Substitutions in an antibody Fv against an Anaerolineales monooxygenase

The surface this antibody Fv covered on the antibiotic biosynthesis monooxygenase from an Anaerolineales bacterium combined hydrophobic helical side chains, a loop and strand rich in small residues, and several polar groups. All structures and effects on binding described here came from computational prediction, not from experiments.

Target sequence: MKNKHGGNVSATTIKRIGTMTAQPDKGDELAAFAREIIMPALQMAEGCLSCELLRSQSDPNTIMIIEHWTSEAHHQASVKHIRPEDIQRVMGLLAGAPAGDYYHSLTLFQADHAE

Starting Fv: VH: QVQLQESGPGLVKPSETLSLTCTVSGGSISIGSYSWGWIRQPPGKGLEWIGSISNSGNTNYNPSLKSRVTISVDTSKNQFSLKMNSMTAADTAVYYCARYGGSIRIDGYRMYVSYIDYWGQGTLVTVSS VL: QSALTQPPSVSGAPGQRVAISCTGSSADVGAGWFVHWYQQLPRTAPKLLIYGNDQRPSGVPDRFSGSQSGTSASLVITGLQPEDEADYFCQSLLFFVDIEVFGTGTKVTVL

The two are predicted to dock like this:
Amino acid sequence: MKNKHGGNVSATTIKRIGTMTAQPDKGDELAAFAREIIMPALQMAEGCLSCELLRSQSDPNTIMIIEHWTSEAHHQASVKHIRPEDIQRVMGLLAGAPAGDYYHSLTLFQADHAE
Amino acid sequence: QVQLQESGPGLVKPSETLSLTCTVSGGSISIGSYSWGWIRQPPGKGLEWIGSISNSGNTNYNPSLKSRVTISVDTSKNQFSLKMNSMTAADTAVYYCARYGGSIRIDGYRMYVSYIDYWGQGTLVTVSS
Amino acid sequence: QSALTQPPSVSGAPGQRVAISCTGSSADVGAGWFVHWYQQLPRTAPKLLIYGNDQRPSGVPDRFSGSQSGTSASLVITGLQPEDEADYFCQSLLFFVDIEVFGTGTKVTVL
């Protein structure tokens, strides 16, 4: 059974979780950039299985992207789908260093009746 | 004015863990938006980034090393540290600690960039039986 | 591992101009966004030479200059001096994957 939305407990696929924090008063711009530039690039990228863009409720200047990849190498190659000008633009929005790590999924539940 | 100094063993046996500490003087590790990192240079070879830690505790690691690397900060001692497990002869190198600087201004806007403005002096770590 | 490509060596006589390129691979489109340069004199730690493509920190002579275009960057040394004989490394953040990457290094020889 193949499941594009489900994790598997085998370590053949990987999750990437990344965090970015905008400069004061640039949170809306960062969120829009992520929605309009980053998310479409990830959708085009080979090996991207799923992706979710999140915005922190306690700090609206902070976003998080939870990504599911066939491999770390596929995630690393995905930057080719973002133009250099757009990368420079996001650097002008950030307050500091972005952060991210890779995770193996240990368990995943998905409700059969989700709406 | 900021100075970085590595300390730790110069000799490590194969399969053991390297533990290095970087002491920061002339400035506080907890002030500003800096990140603090480790770089190594095998004899006669180039520079290899190991990883970094931000003031907020977020870490980024070189993918080829991350399974055996931990970087941590101790703000009360004004220090940050490297642990690298399972050392082999290929890990023999000069190890540098570094501060990753903050921003530049372009057209009146502040832009975060990631450059090293201060390097430690380096410490040679040899992995040998 | 990803690396920025530099020529292994360049040389020039005192007073001449040398240039060092730093180029990202096609797989690393963001590899040259903001490129930083370090000088490493023999048996010493590296030292910041240029940051943010073209900014010179205090104390770096103006004969050192940097530029960036596309996925490529250049360090230029004019009026080459014997003390400029060193290894030079570029460095950048591969943004989006949060990986710092160094260039392969260039030895400058003063003839």

Numbering is sequential along each chain, not by an antibody scheme. At the start, light-chain CDR3 placed Phe95 and Phe96 among hydrophobic target residues, while heavy-chain CDR3 lay around target Met91. Each variant was built on and compared with the reference, meaning the best design up to that point.

1. The variant with methionine in place of light-chain Phe96 and histidine in place of light-chain Val97 was predicted to be a much weaker binder than the starting reference. Phe96 had rested against target Ile38, Leu42, Val79 and Ile82, while Val97 met target His75 and Gln76 and made a backbone hydrogen bond to Arg16. The variant could not be placed reliably, so a poor fit of the flexible methionine or the larger, polar histidine was only an inference.

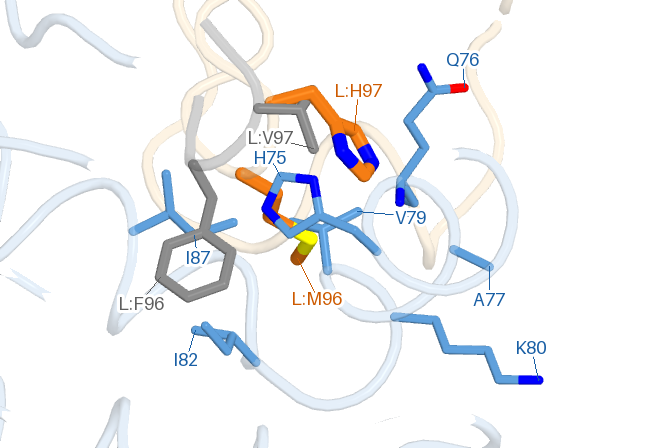
Methionine and histidine in place of light-chain Phe96 and Val97, overlaid on the earlier pose near target His75, Gln76 and Val79, with old side chains gray, new ones orange and target residues blue. In every panel, a dashed line is a polar contact in that particular model; the description keeps to bonds found in a majority of the models.

2. Phenylalanine in place of heavy-chain Met111, with tyrosine in place of light-chain Phe95, fell below the reference in predicted binding. Met111 had covered target Gln88, Met91 and Gly92, and Phe95 had sat among target Met20, Ile87, Val90, Met91, Leu94 and Pro98. No dependable complex emerged. A rigid ring may have crowded the helix, or the tyrosine hydroxyl may have suited its nonpolar surroundings poorly.

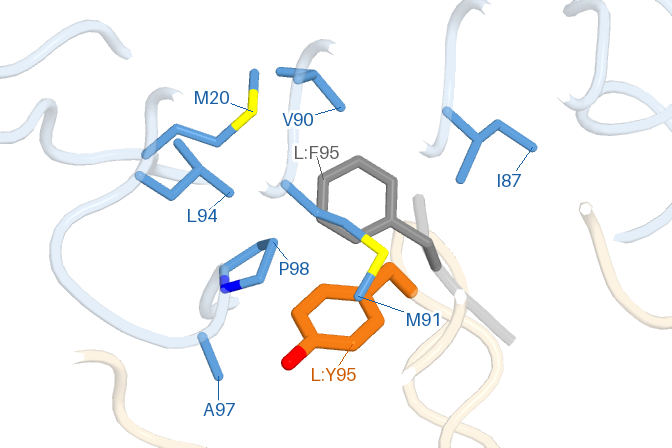
Tyrosine in place of light-chain Phe95, near target Met20, Met91 and Leu94.

3. According to the model, glutamine in place of heavy-chain Asn60 and glycine in place of heavy-chain Arg110 greatly decreased binding. Asn60, in CDR2, had hydrogen-bonded to the backbone of target Pro98 and Gly100, and Arg110 had made a backbone hydrogen bond to target Gln23. Glycine might have loosened CDR3, but the new geometry was too uncertain to tell.

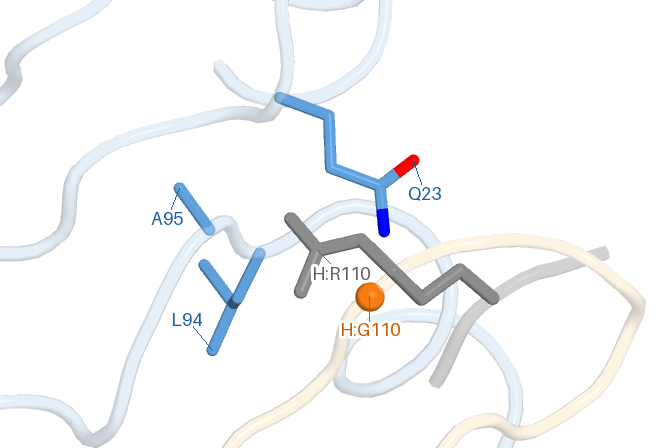
Glycine in place of heavy-chain Arg110, near target Gln23, Leu94 and Ala95.

4. Leucine in place of light-chain Phe95 and isoleucine in place of light-chain Asp98 made the Fv far superior to the reference in computed binding. The smaller Leu95 retained target Met91, Leu94 and Pro98. Ile98 stayed against target Pro98 and Ala99 but gave up the aspartate's salt bridge to Arg16 and hydrogen bond to the Gly100 backbone. Heavy-chain Asn60 also lost its hydrogen bonds to the target. Burying a charge is costly, so a nonpolar side chain may have suited the proline and alanine better, although neither substitution was tested alone. This variant became the reference.

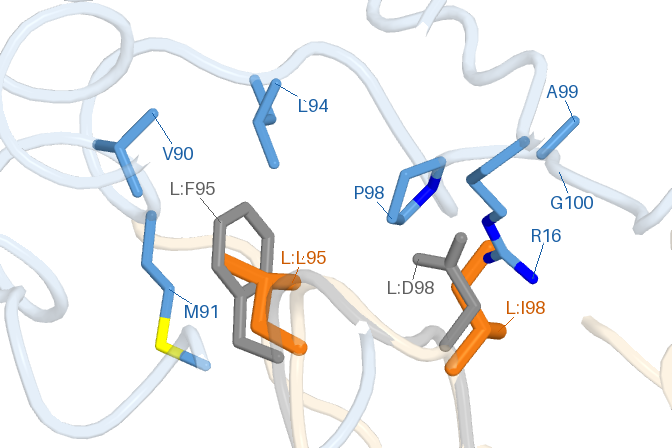
Leucine and isoleucine in place of light-chain Phe95 and Asp98, near target Arg16, Met91, Pro98 and Ala99.

5. Bearing valine in place of heavy-chain Arg110 and alanine in place of heavy-chain Tyr112, the Fv was expected to bind much less strongly. Besides a backbone-to-backbone hydrogen bond with target Met91, Tyr112 had spread across Leu94, Gly96, Ala97 and Pro98. Alanine probably could not cover that loop, and valine may have disturbed the bond to target Gln23, but there was no trustworthy pose to check.

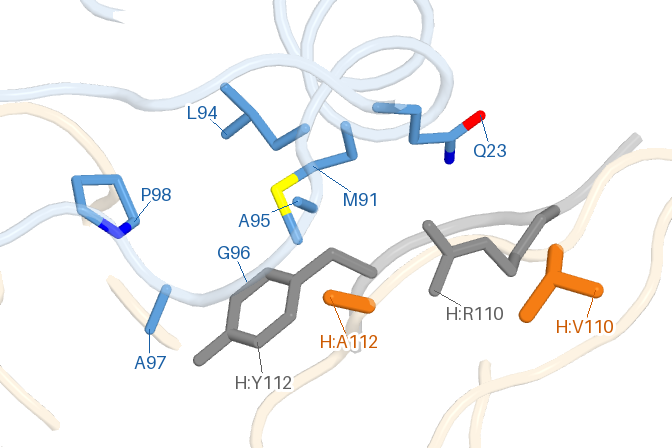
Valine and alanine in place of heavy-chain Arg110 and Tyr112, near target Gln23, Met91 and Ala97.

6. Versus the reference, threonine in place of heavy-chain Ile104 with aspartate in place of light-chain Ile98 was predicted to bind worse. Aspartate regained the salt bridge to target Arg16 but lost the packing against Pro98 and Ala99, consistent with a preference for a nonpolar residue here. Neither residue at heavy-chain position 104 consistently reached the target, though an indirect effect on CDR3 remained possible.

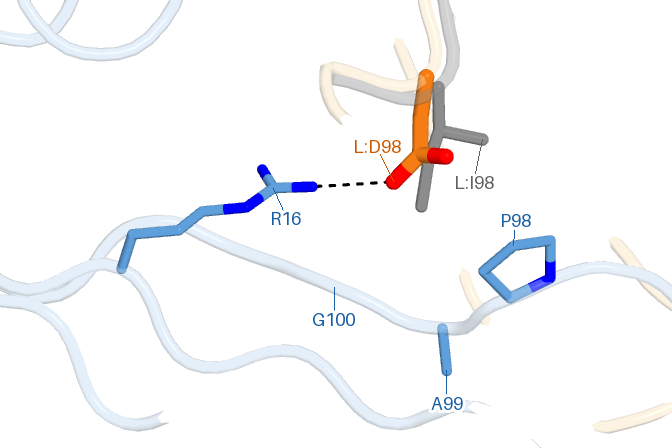
Aspartate in place of light-chain Ile98, near target Arg16, Pro98 and Ala99.

7. The variant with isoleucine in place of heavy-chain Arg110 and tryptophan in place of heavy-chain Tyr112 was modelled as a weaker binder. The backbone hydrogen bonds to target Gln23 and Met91 disappeared, and tryptophan kept only Gly96 and Ala97. Light-chain Trp33 and Phe96 also lost target Ile87 and Val79, respectively. Added branching or bulk may have shifted the loop.

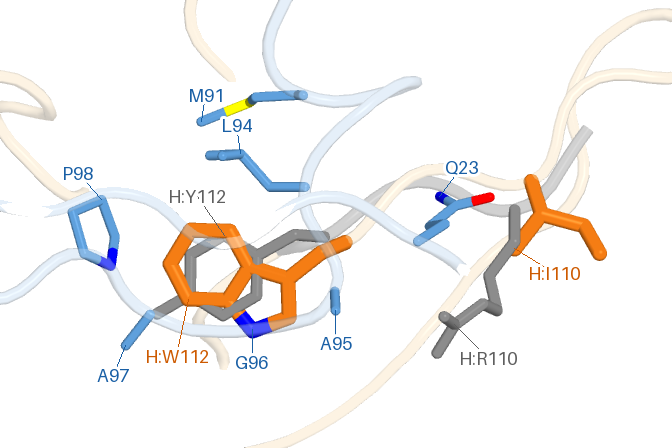
Isoleucine and tryptophan in place of heavy-chain Arg110 and Tyr112, near target Gln23, Gly96 and Ala97.

8. Prediction placed tyrosine in place of heavy-chain Arg110, with leucine in place of light-chain Gly30, about level with the reference. Tyrosine preserved the backbone bond to target Gln23, which evidently did not require arginine. Leu30, in CDR1, reached target Val79 and Ile87 where glycine had made no lasting contact, yet the pair brought no clear gain and was not kept.

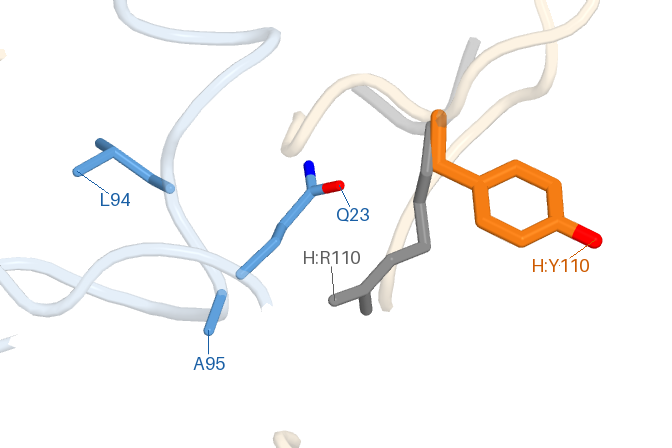
Tyrosine in place of heavy-chain Arg110, near target Gln23, Leu94 and Ala95.

9. In the model, leucine in place of heavy-chain Asn60 and valine in place of light-chain Ile99 decreased binding. Asn60 had only grazed target Pro98 and Gly100, and leucine grazed Pro98 alone. Valine lost a faint contact with target Gln76, while light-chain Val97 gained a backbone hydrogen bond to target Arg16. These small changes did not explain the decline.

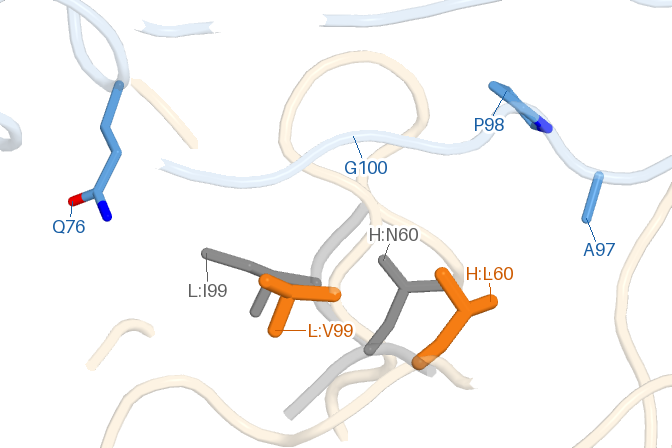
Leucine in place of heavy-chain Asn60 and valine in place of light-chain Ile99, near target Gln76, Pro98 and Gly100.

10. Serine in place of heavy-chain Asn60 and proline in place of light-chain Val97 left the Fv far inferior in predicted binding. Asn60 had been marginal, whereas Val97 had lain against target His75 and Gln76. Proline restricts the backbone and lacks an amide hydrogen, so it may have distorted light-chain CDR3, though the variant's position on the target was unresolved.

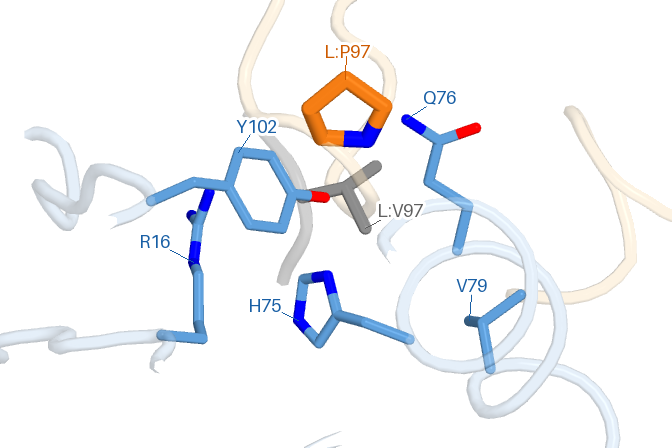
Proline in place of light-chain Val97, near target Arg16, His75 and Gln76.

11. With glutamine in place of light-chain Phe96 and leucine in place of light-chain Ile99, the Fv was computed to bind much less strongly. Phe96 had contacted target Ile38, Val79 and Ile82, with a backbone bond to Arg16, while Ile99 only brushed target Gln76. A polar amide in that greasy patch was a plausible cause, but no reliable structure supported it.

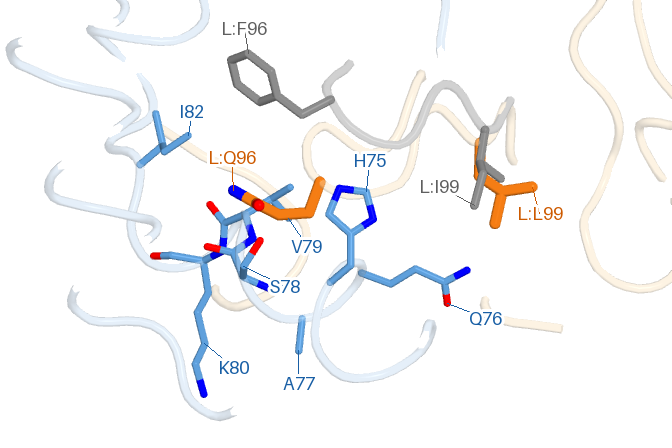
Glutamine and leucine in place of light-chain Phe96 and Ile99, overlaid on the earlier pose near target Gln76, Val79 and Ile82.

12. Against the reference, threonine in place of light-chain Val29 with isoleucine in place of light-chain Phe96 was expected to bind about equally well. Ile96 kept target Val79 and Ile82, exchanged Ile38 for Ile87, and lacked the bond to Arg16. Thr29, in CDR1, skimmed target Val79, where valine had no regular contact. This suggested that a nonaromatic hydrophobic residue could serve at position 96. The reference stayed unchanged.

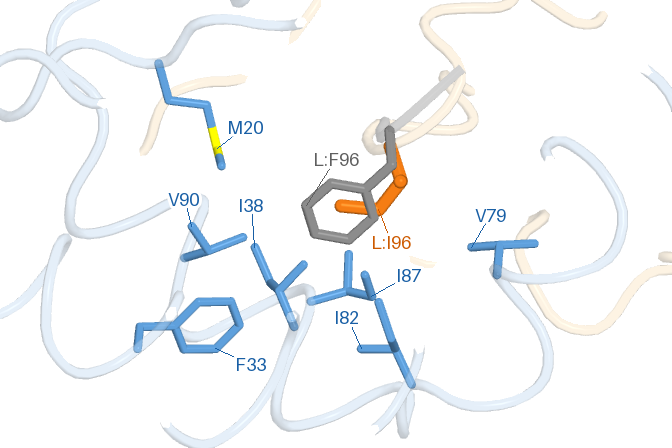
Isoleucine in place of light-chain Phe96, near target Ile38, Val79, Ile82 and Ile87.

13. The variant with isoleucine in place of heavy-chain Arg110 and aspartate in place of light-chain Ile98 was predicted to be a much weaker binder. Ile110 again lost target Gln23, perhaps because branching close to the backbone altered the loop. Asp98 recovered polar bonds to target Arg16 and Gly100 and kept Ala99, but lost Pro98. Either substitution could have contributed.

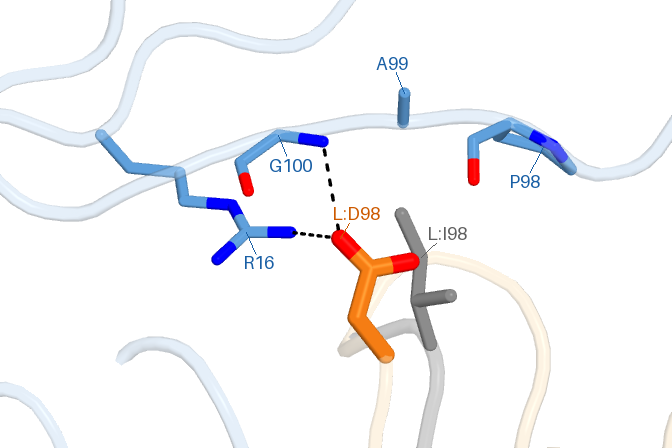
Aspartate in place of light-chain Ile98, near target Arg16, Ala99 and Gly100.

14. Tyrosine in place of heavy-chain Arg110, with phenylalanine in place of light-chain Ala31, came out above the reference in computed binding. Tyr110 kept the backbone bond to target Gln23, and Phe31, in CDR1, lightly met target Pro84 and Ile87, which alanine had not engaged. Light-chain Phe34 gained target Gln88 and light-chain Leu95 gained Ile87, while light-chain Trp33 and Phe96 lost Ile87 and Val79, respectively. Comparison with variant 8 hinted that Phe31 helped by rearranging its neighbors, but did not isolate it. Both substitutions entered the reference.

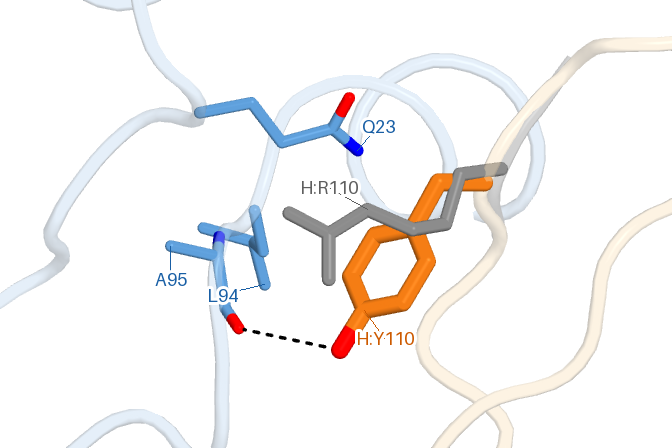
Tyrosine in place of heavy-chain Arg110, beside target Gln23, Leu94 and Ala95.

15. According to the model, asparagine in place of heavy-chain Ser35 and leucine in place of heavy-chain Thr59 left binding essentially unaffected. Before and after, these CDR1 and CDR2 positions made only glancing contact with target Ala97 and Gly100, respectively, which probably explained their tolerance. Neither substitution was kept.

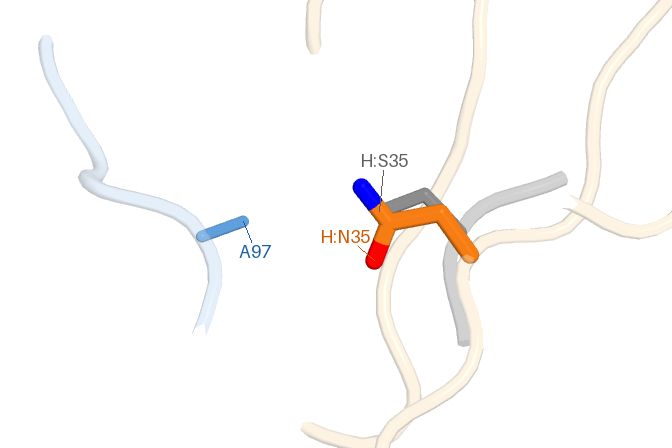
Asparagine in place of heavy-chain Ser35, near target Ala97.

The best design overall was variant 14, carrying heavy-chain Tyr110 and light-chain Phe31, Leu95 and Ile98. Its predicted binding was far better than that of the starting Fv, with moderate confidence in the interface.

Final Fv: VH: QVQLQESGPGLVKPSETLSLTCTVSGGSISIGSYSWGWIRQPPGKGLEWIGSISNSGNTNYNPSLKSRVTISVDTSKNQFSLKMNSMTAADTAVYYCARYGGSIRIDGYYMYVSYIDYWGQGTLVTVSS VL: QSALTQPPSVSGAPGQRVAISCTGSSADVGFGWFVHWYQQLPRTAPKLLIYGNDQRPSGVPDRFSGSQSGTSASLVITGLQPEDEADYFCQSLLLFVIIEVFGTGTKVTVL

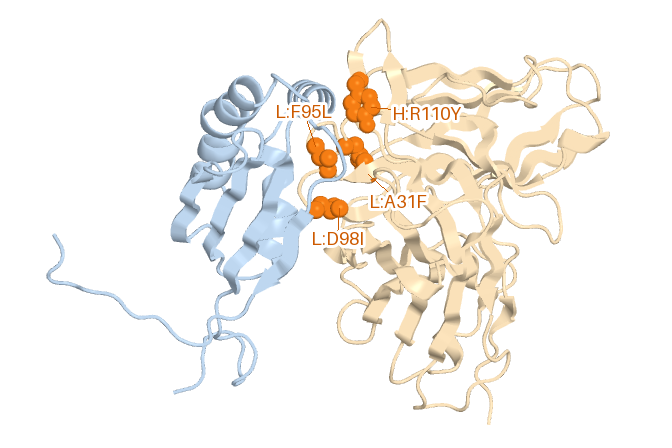
The whole final complex, with the target pale blue, the Fv pale orange and side chains that differ from the start as orange spheres.

For this target, the predictions favored a hydrophobic light-chain CDR3: leucine at 95 against target Met91 and Leu94, phenylalanine or isoleucine at 96 near target Ile82, valine at 97 against target His75 and Gln76, and isoleucine at 98 over target Pro98 and Ala99. Aromatic light-chain CDR1 residues bordered target Pro84 to Met91. In heavy-chain CDR3, they favored Met111 and Tyr112 over target Met91 and the following loop, with arginine or tyrosine at 110 holding the backbone bond to target Gln23.

Because substitutions came in pairs, the cautions are tentative. The predictions disfavored aspartate at light-chain 98 despite its salt bridge, glutamine or methionine at light-chain 96, and proline or histidine at light-chain 97. On the heavy chain, they argued against glycine, valine or isoleucine at 110, and alanine or tryptophan at 112.